Side-chain changes in a minibinder against an ANTAR domain-containing protein

The target was an ANTAR domain-containing protein from Streptomyces umbrinus.

Target sequence: MPSREAQQLRRAMKSRPTIDMARGILMTACSCNPDDAWELLVAVSQNSNTKLHEVAEAVVATTTRQEPMPKKFQQHLATALAAGRRD

Starting binder sequence: PSAKARQAEKVKALIRRALRRMPRSERRKRRRLRKAMRQVEAAERDEESSEEEAVVQLLLIGANVKAIAA

Here is the predicted structure of the unmutated complex.
């Protein structure tokens, strides 16, 4: 059985939910602030008709499992980035 | 050079630097860095994606490389 200290560490690690991890990855990848990263995730979710959590999991998978982001999400992310650059 | 070509060279440089600094004992991390290089090369060869889509993929690979090397 894990120790009390190990259980406390596991709880602290769970304080970084998937959406927050995805925002951090996008901030790093796109050199954008946290609000921009949030808007990118929302735009992809809305335009692909996919739950925000699922989009976030796909972003995280590019780092944790080195899986390419699905083409449908890539297309919507590229569009959202282009729209933001016009501002 | 194109935006795709520029981004690809940036990520390759990140990977090469990370491999130079990564101890040989870090076998999993080094394997992941070599896989990241193969991903960059695959993105370069991908003619089905637009330049903007390829840049997005390269940006995500770059973020992964930084995470591995952290």
């Amino acid at each position: 059985m894990p120790s009390r200290e190990a259980q406390q560490l596991r709880r602290a690690m769970k304080s970084r939910p998937t959406i927050d991890m995805a925002r951090g990855i996008l901030m790093t990848a796109c050199s954008c602030n946290p609000d921009d990263a949030w808007e990118l995730l929302v735009a992809v979710s809305q335009n692909s008709n996919t739950k925000l959590h699922e989009v976030a999991e796909a972003v995280v998978a590019t780092t944790t499992r080195q899986e390419p982001m699905p083409k449908k999400f890539q297309q919507h992310l590229a569009t959202a980035l282009a729209a933001g650059r016009r501002d | 050079p194109s935006a795709k070509a520029r981004q690809a060279e940036k990520v390759k440089a990140l990977i090469r630097r990370a491999l130079r600094r990564m101890p040989r004992s870090e076998r999993r991390k080094r394997r992941r860095l070599r896989k990241a290089m193969r991903q960059v090369e695959a993105a370069e060869r991908d003619e089905e994606s637009s330049e903007e889509e390829a840049v997005v993929q390269l940006l995500l690979i770059g973020a992964n490389v930084k995470a591995i090397a952290a």

Every structure and binding effect described here was predicted by computation, and none was measured.

The first mutant carried S49T, and with it the binder's predicted hold on the target loosened greatly. S49, in a binder loop, had made a hydrogen bond to target K71. Threonine keeps the hydroxyl and adds only a methyl group, yet the mutant could not be placed reliably on the target, so there were no new contacts to explain the loss. The starting design remained the incumbent, the best design so far.

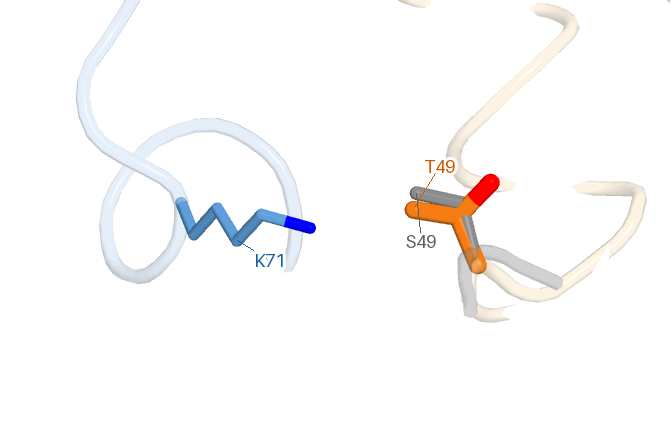
S49T beside target K71, with the old side chain in gray, the new one in orange and the target in blue. These views use one predicted model apiece and draw its polar contacts as dashes; the text counts only contacts that most of the models share.

In the N64H mutant, the modelled bond with the target was weaker than in the incumbent. N64, on the binder's third helix, had rested against target T63. Histidine kept that contact and also reached target Q66, packing against it and forming a hydrogen bond. The added contacts did not account for the decline, and N64 was kept.

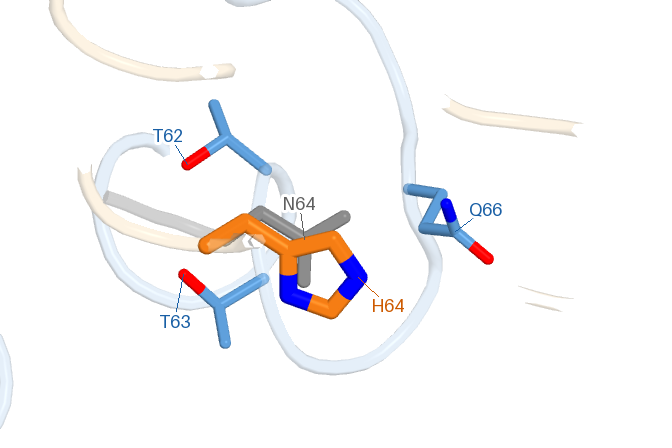
N64H with target T62, T63 and Q66.

Under L59F, predicted affinity went down sharply. L59, also on the third helix, had lain against target A29, and with phenylalanine no dependable complex emerged. A rigid aromatic ring may have been too bulky for a spot so close to the target helix. The change was dropped.

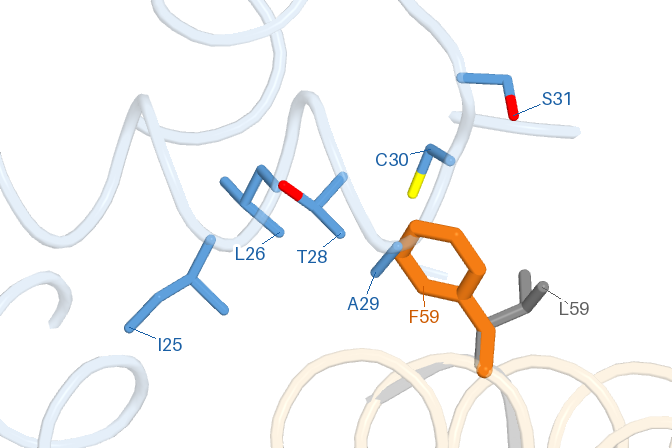
L59F laid onto the earlier design's pose, near target T28, A29 and C30.

As I read the prediction, L59M was a gain for binding. Methionine preserved leucine's contact with target A29 and extended to target C30. Its unbranched, flexible chain could plausibly follow this nonpolar surface farther than leucine, without the width of phenylalanine. This mutant became the incumbent.

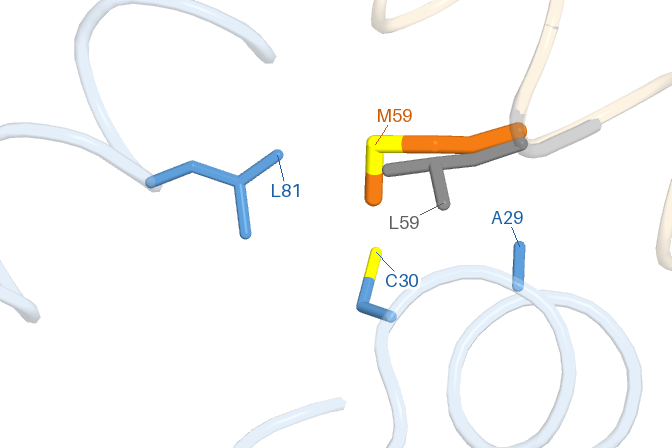
L59M with target A29, C30 and L81.

When the binder also carried Q57R, its affinity was predicted to fall steeply. Q57, on the third helix, had packed against target P68 and hydrogen-bonded to target Q74. The arginine mutant had no well-defined binding position. Its extra length, or its positive charge in the region of target K71, may have suited the site poorly. Glutamine stayed.

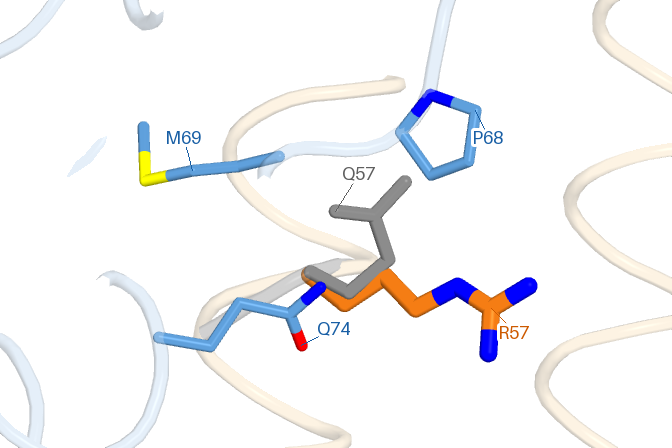
Q57R with target P68, M69 and Q74.

With S49T and E53T together, the computed hold on the target tightened greatly. In the binder loop, T49 packed against target K71 where serine had made a hydrogen bond. On the third helix, T53 lay against target Q74 and Q75, as glutamate had. Nearby, binder Q57 shifted its packing from target P68 to Q74.

A shorter, uncharged residue at position 53 may have let this end of the helix settle differently. However, E53T was never tried alone, and S49T alone had done badly in a binder that still had L59, so neither change could take sole credit. Both were carried forward with M59 in the new incumbent.

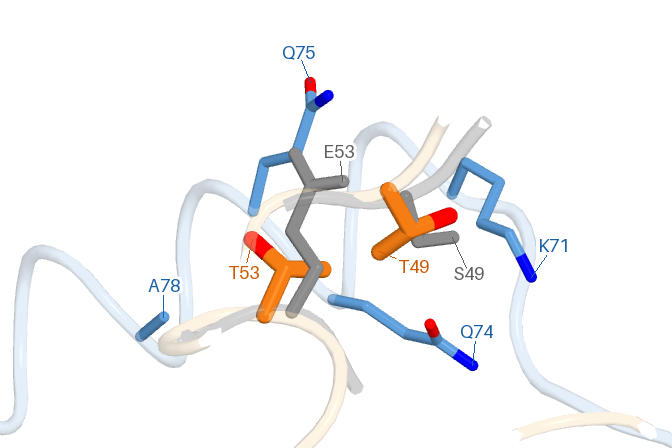
S49T and E53T with target K71, Q74, Q75 and A78.

In the E52G mutant, the predicted bond was far weaker than in the incumbent. E52, on the third helix, had only grazed target A78, yet the glycine mutant gave no trustworthy complex. So slight a contact hardly explained the loss. Glycine favors a flexible backbone and may have unsettled the helix that carried much of the interface. The change was discarded.

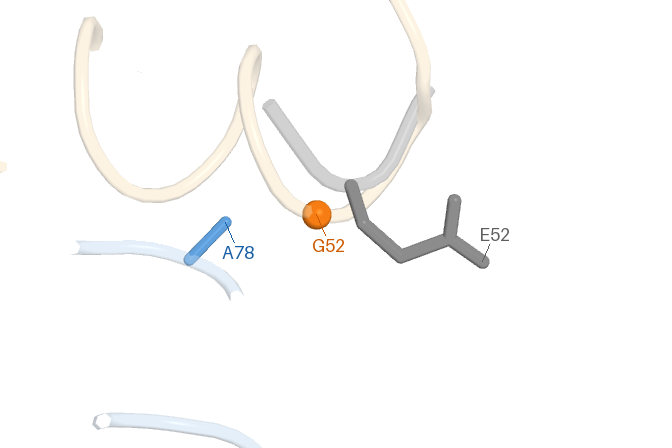
E52G beside target A78.

Under R32L and D46V, computed affinity went down heavily. R32, on the binder's second helix, had hydrogen-bonded to the backbone of target T63, packed against target Q66 and bonded to that residue through its own backbone. D46, in the binder loop, had formed a salt bridge with target K71. Nonpolar side chains can supply neither side-chain hydrogen bonds nor charge, and the mutant found no reliable position. The blame could not be divided between the changes, and neither was kept.

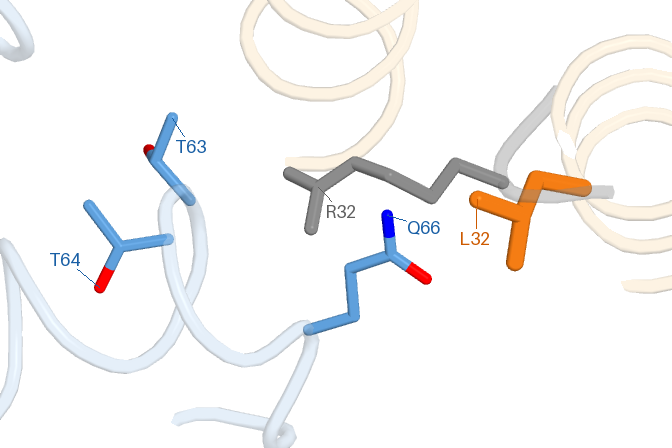
R32L with target T63, T64 and Q66.

I read K35M as a large predicted loss for binding. K35, on the second helix, had leaned on target Q66, and methionine did the same, so the contacts left the result unexplained. The two side chains are similar in reach, which suggested that lysine's charge or its preference for water mattered. The incumbent stood.

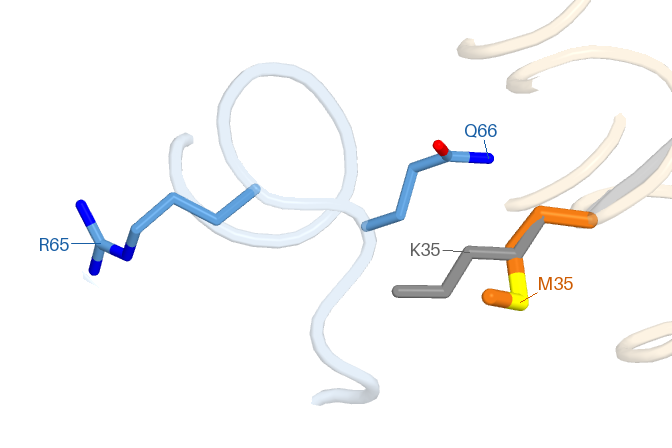
K35M with target R65 and Q66.

Once the binder carried A63D, its expected affinity fell a long way. A63, on the third helix, had sat against target T28 and A29, and the aspartate mutant could not be placed with any certainty. A carboxylate is costly to take out of water, and a site filled by a methyl group probably offered it little room. Alanine was retained.

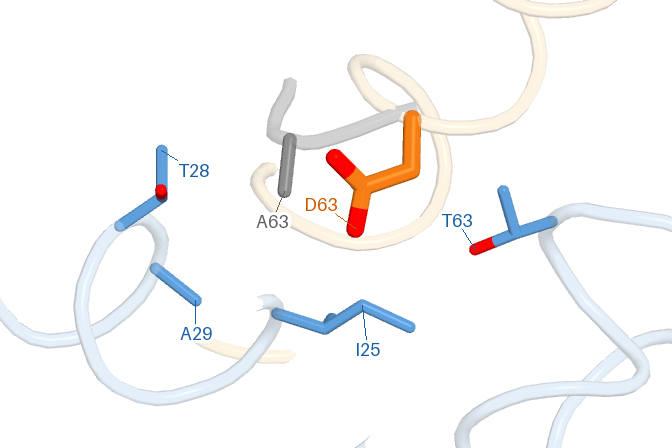
A63D with target I25, T28, A29 and T63.

With M22L and M59L, the modelled hold on the target was about unchanged. Binder position 22, in a loop, made no lasting contact with the target before or after. Returning position 59 to leucine kept the contact with target A29 and gave up the one with C30. Methionine's earlier advantage may have mattered less in this background, or M22L may have offset its loss. The incumbent kept both methionines.

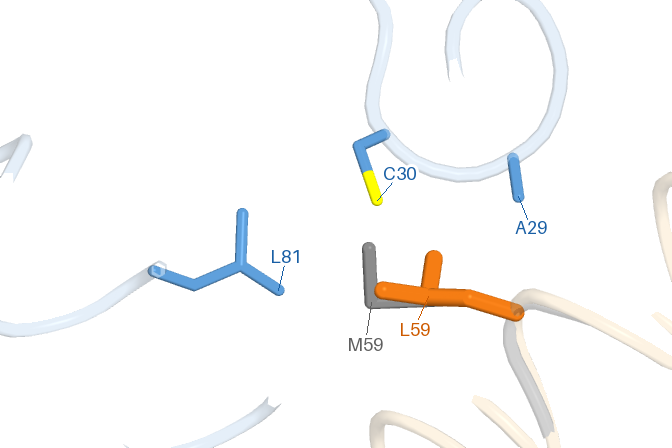
M59L with target A29, C30 and L81.

In the L60Y mutant, the computed bond was much weaker than in the incumbent. L60, on the third helix, had packed against target M69, a natural pairing of nonpolar side chains. Tyrosine yielded no convincing bound arrangement, perhaps because its ring and hydroxyl could not fit the space that leucine occupied. L60 stayed.

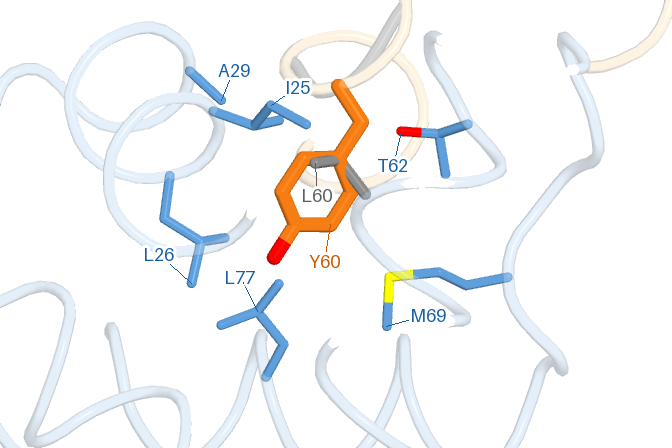
L60Y laid onto the earlier design's pose, among target I25, L26, A29, T62, M69 and L77.

Under A63V and N64W, predicted affinity dropped far below the incumbent's. These neighbors on the third helix had touched the target at T28 and A29, and at T63, respectively. With both enlarged, the binder had no clear placement. Crowding would agree with the earlier results for A63D and N64H, although the share of each change was unknown. Both were set aside.

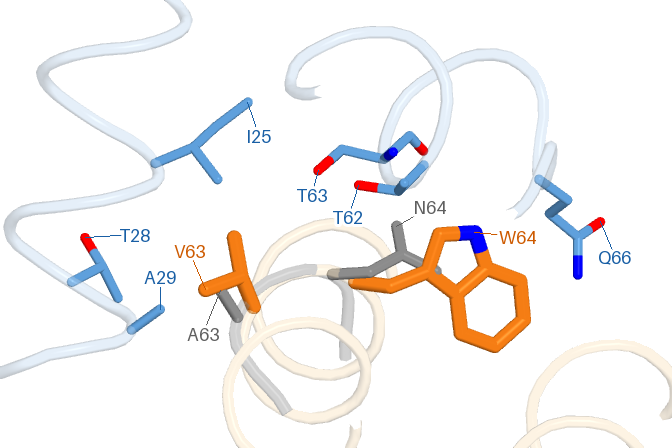
A63V and N64W with target T28, A29, T63 and Q66.

To my eye, R32N was a major loss for modelled binding. Arginine had linked the second helix to the backbone of target T63 and to Q66, whereas asparagine gave no reliable complex. Asparagine can form hydrogen bonds but was probably too short to span the same gap. Because binder D46 was intact, this mutant showed that a change at position 32 could do the damage alone. R32 was kept.

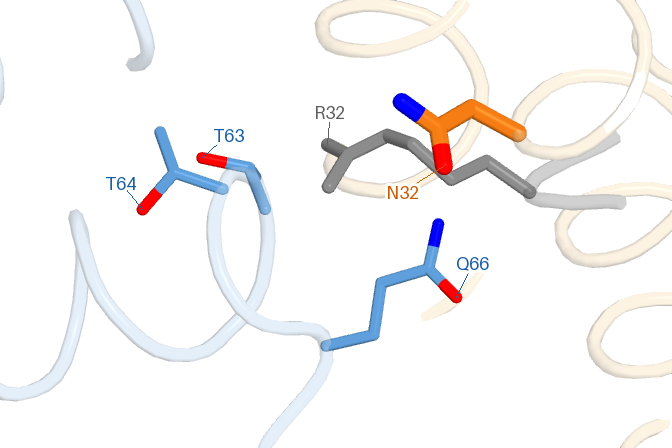
R32N with target T63, T64 and Q66.

When the binder carried R32K and E52S, its affinity was computed to fall sharply. R32 had engaged target T63 and Q66, and E52 had just brushed target A78, but the mutant's position on the target was uncertain. Lysine keeps the positive charge without arginine's broad hydrogen-bonding group, and serine supports a helix less well than glutamate. Either change could have been responsible, and neither was adopted.

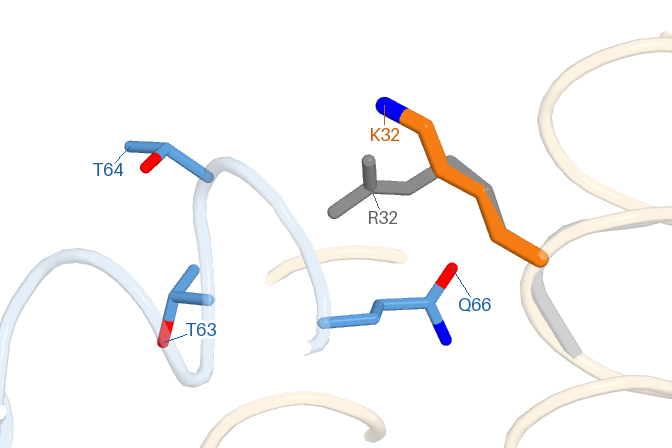
R32K laid onto the earlier design's pose, with target T63, T64 and Q66.

With R32Q and D46E, the predicted hold loosened severely. Both replacements were polar, but glutamine offered less reach toward target T63 and no charge, while glutamate lengthened the side chain that had paired with target K71. No dependable complex resulted. Geometry may have mattered as much as polarity at one or both sites, and the incumbent was unchanged.

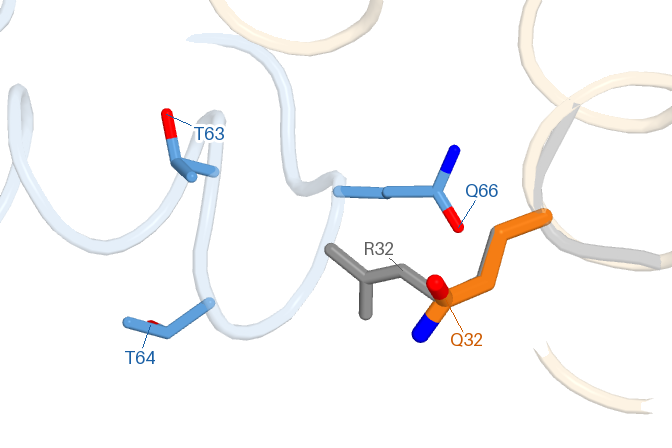
R32Q laid onto the earlier design's pose, with target T63, T64 and Q66.

In the mutant combining Q39E and A67E, the expected bond was far weaker than in the incumbent. Q39, on the second helix, had hydrogen-bonded to the backbone of target Q66, and A67, near the end of the third, had lightly touched target T63. The mutant could not be positioned reliably. Glutamate cannot donate a hydrogen bond as glutamine can, and at position 67 it added bulk and charge, so either change might have hurt. Both were dropped.

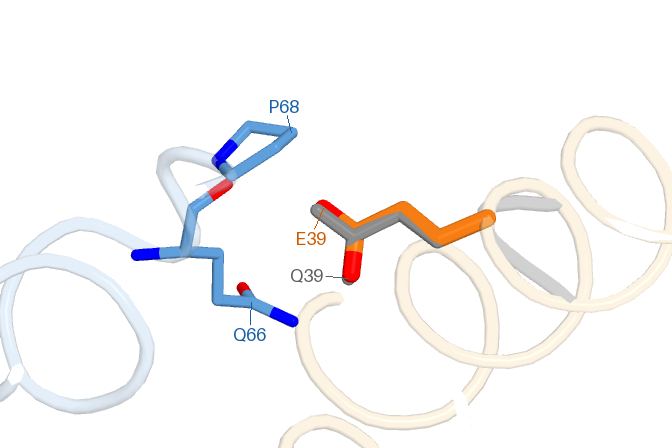
Q39E laid onto the earlier design's pose, with target Q66 and P68.

Under K10E and N64H, modelled affinity went down steeply. Position 10, on the binder's first helix, had no persistent target contact with either residue. H64 kept asparagine's packing against target T63, added a hydrogen bond to its backbone, and both touched and hydrogen-bonded to target Q66. As before, histidine's richer contacts did not explain the poorer outcome. The charge reversal at position 10 may have contributed, but it was not tested alone. Neither change was kept.

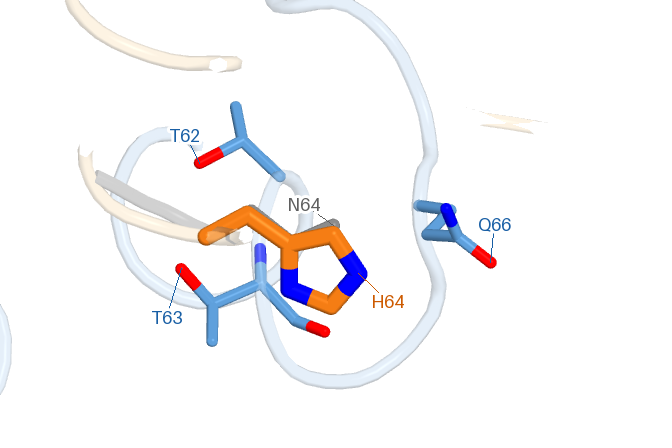
N64H with target T62, T63 and Q66.

When the binder carried Q57I, its predicted affinity fell greatly. Q57 had been packing against target Q74, and with isoleucine no credible complex appeared. Isoleucine is nonpolar and branches close to the backbone. Taken with Q57R, the result suggested that this site preferred a neutral, polar side chain of glutamine's length. The incumbent stood.

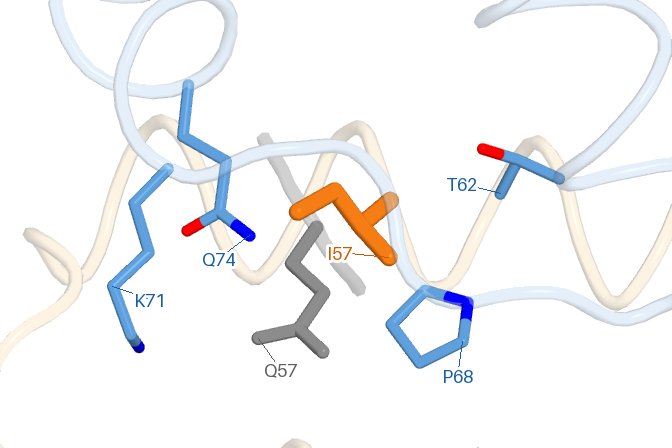
Q57I with target T62, P68, K71 and Q74.

The best design overall carried S49T, E53T and L59M. It was predicted to bind far better than the starting design, and its interface was modelled with confidence.

Final binder sequence: PSAKARQAEKVKALIRRALRRMPRSERRKRRRLRKAMRQVEAAERDEETSEETAVVQLMLIGANVKAIAA

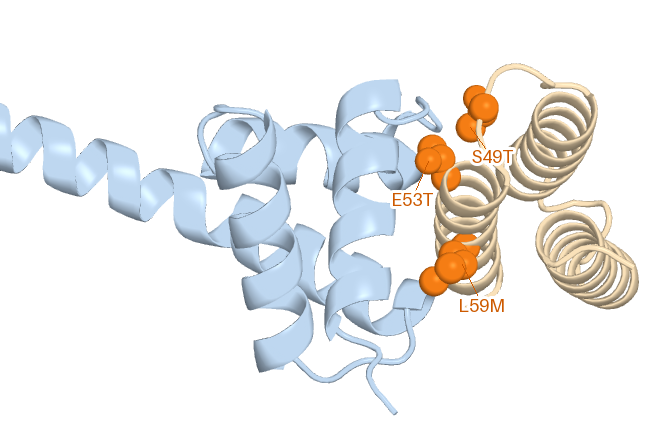
The whole final complex, with the target in pale blue, the binder in pale orange and the side chains changed by S49T, E53T and L59M as orange spheres.

The predictions favored a binder whose third helix laid small or medium nonpolar side chains on the target: V56 against target L77 and A78, M59 against A29 and C30, L60 against M69, and A63 against T28 and A29. Methionine was preferred at position 59, although leucine did about as well in a later mutant that also had M22L. Polar binder residues completed this face, with Q57 against target Q74, N64 against T63 and K66 against T28. V56 and K66 were never varied, so their roles rested on contacts alone.

On the second helix, the predictions favored long polar side chains around target T63 and Q66, namely arginine at 32, lysine at 35 and glutamine at 39. Near target K71, Q74 and Q75, they favored threonines at binder positions 49 and 53 taken together, alongside the salt bridge from D46, which was only ever changed with R32.

They disfavored aromatic rings at binder positions 59 and 60, larger residues at 63 and 64, arginine or isoleucine at 57, glycine at 52, methionine at 35, and every mutant that replaced R32. Predicted binding to this target appeared to depend more on a close fit of modest side chains than on added bulk or extra hydrogen bonds.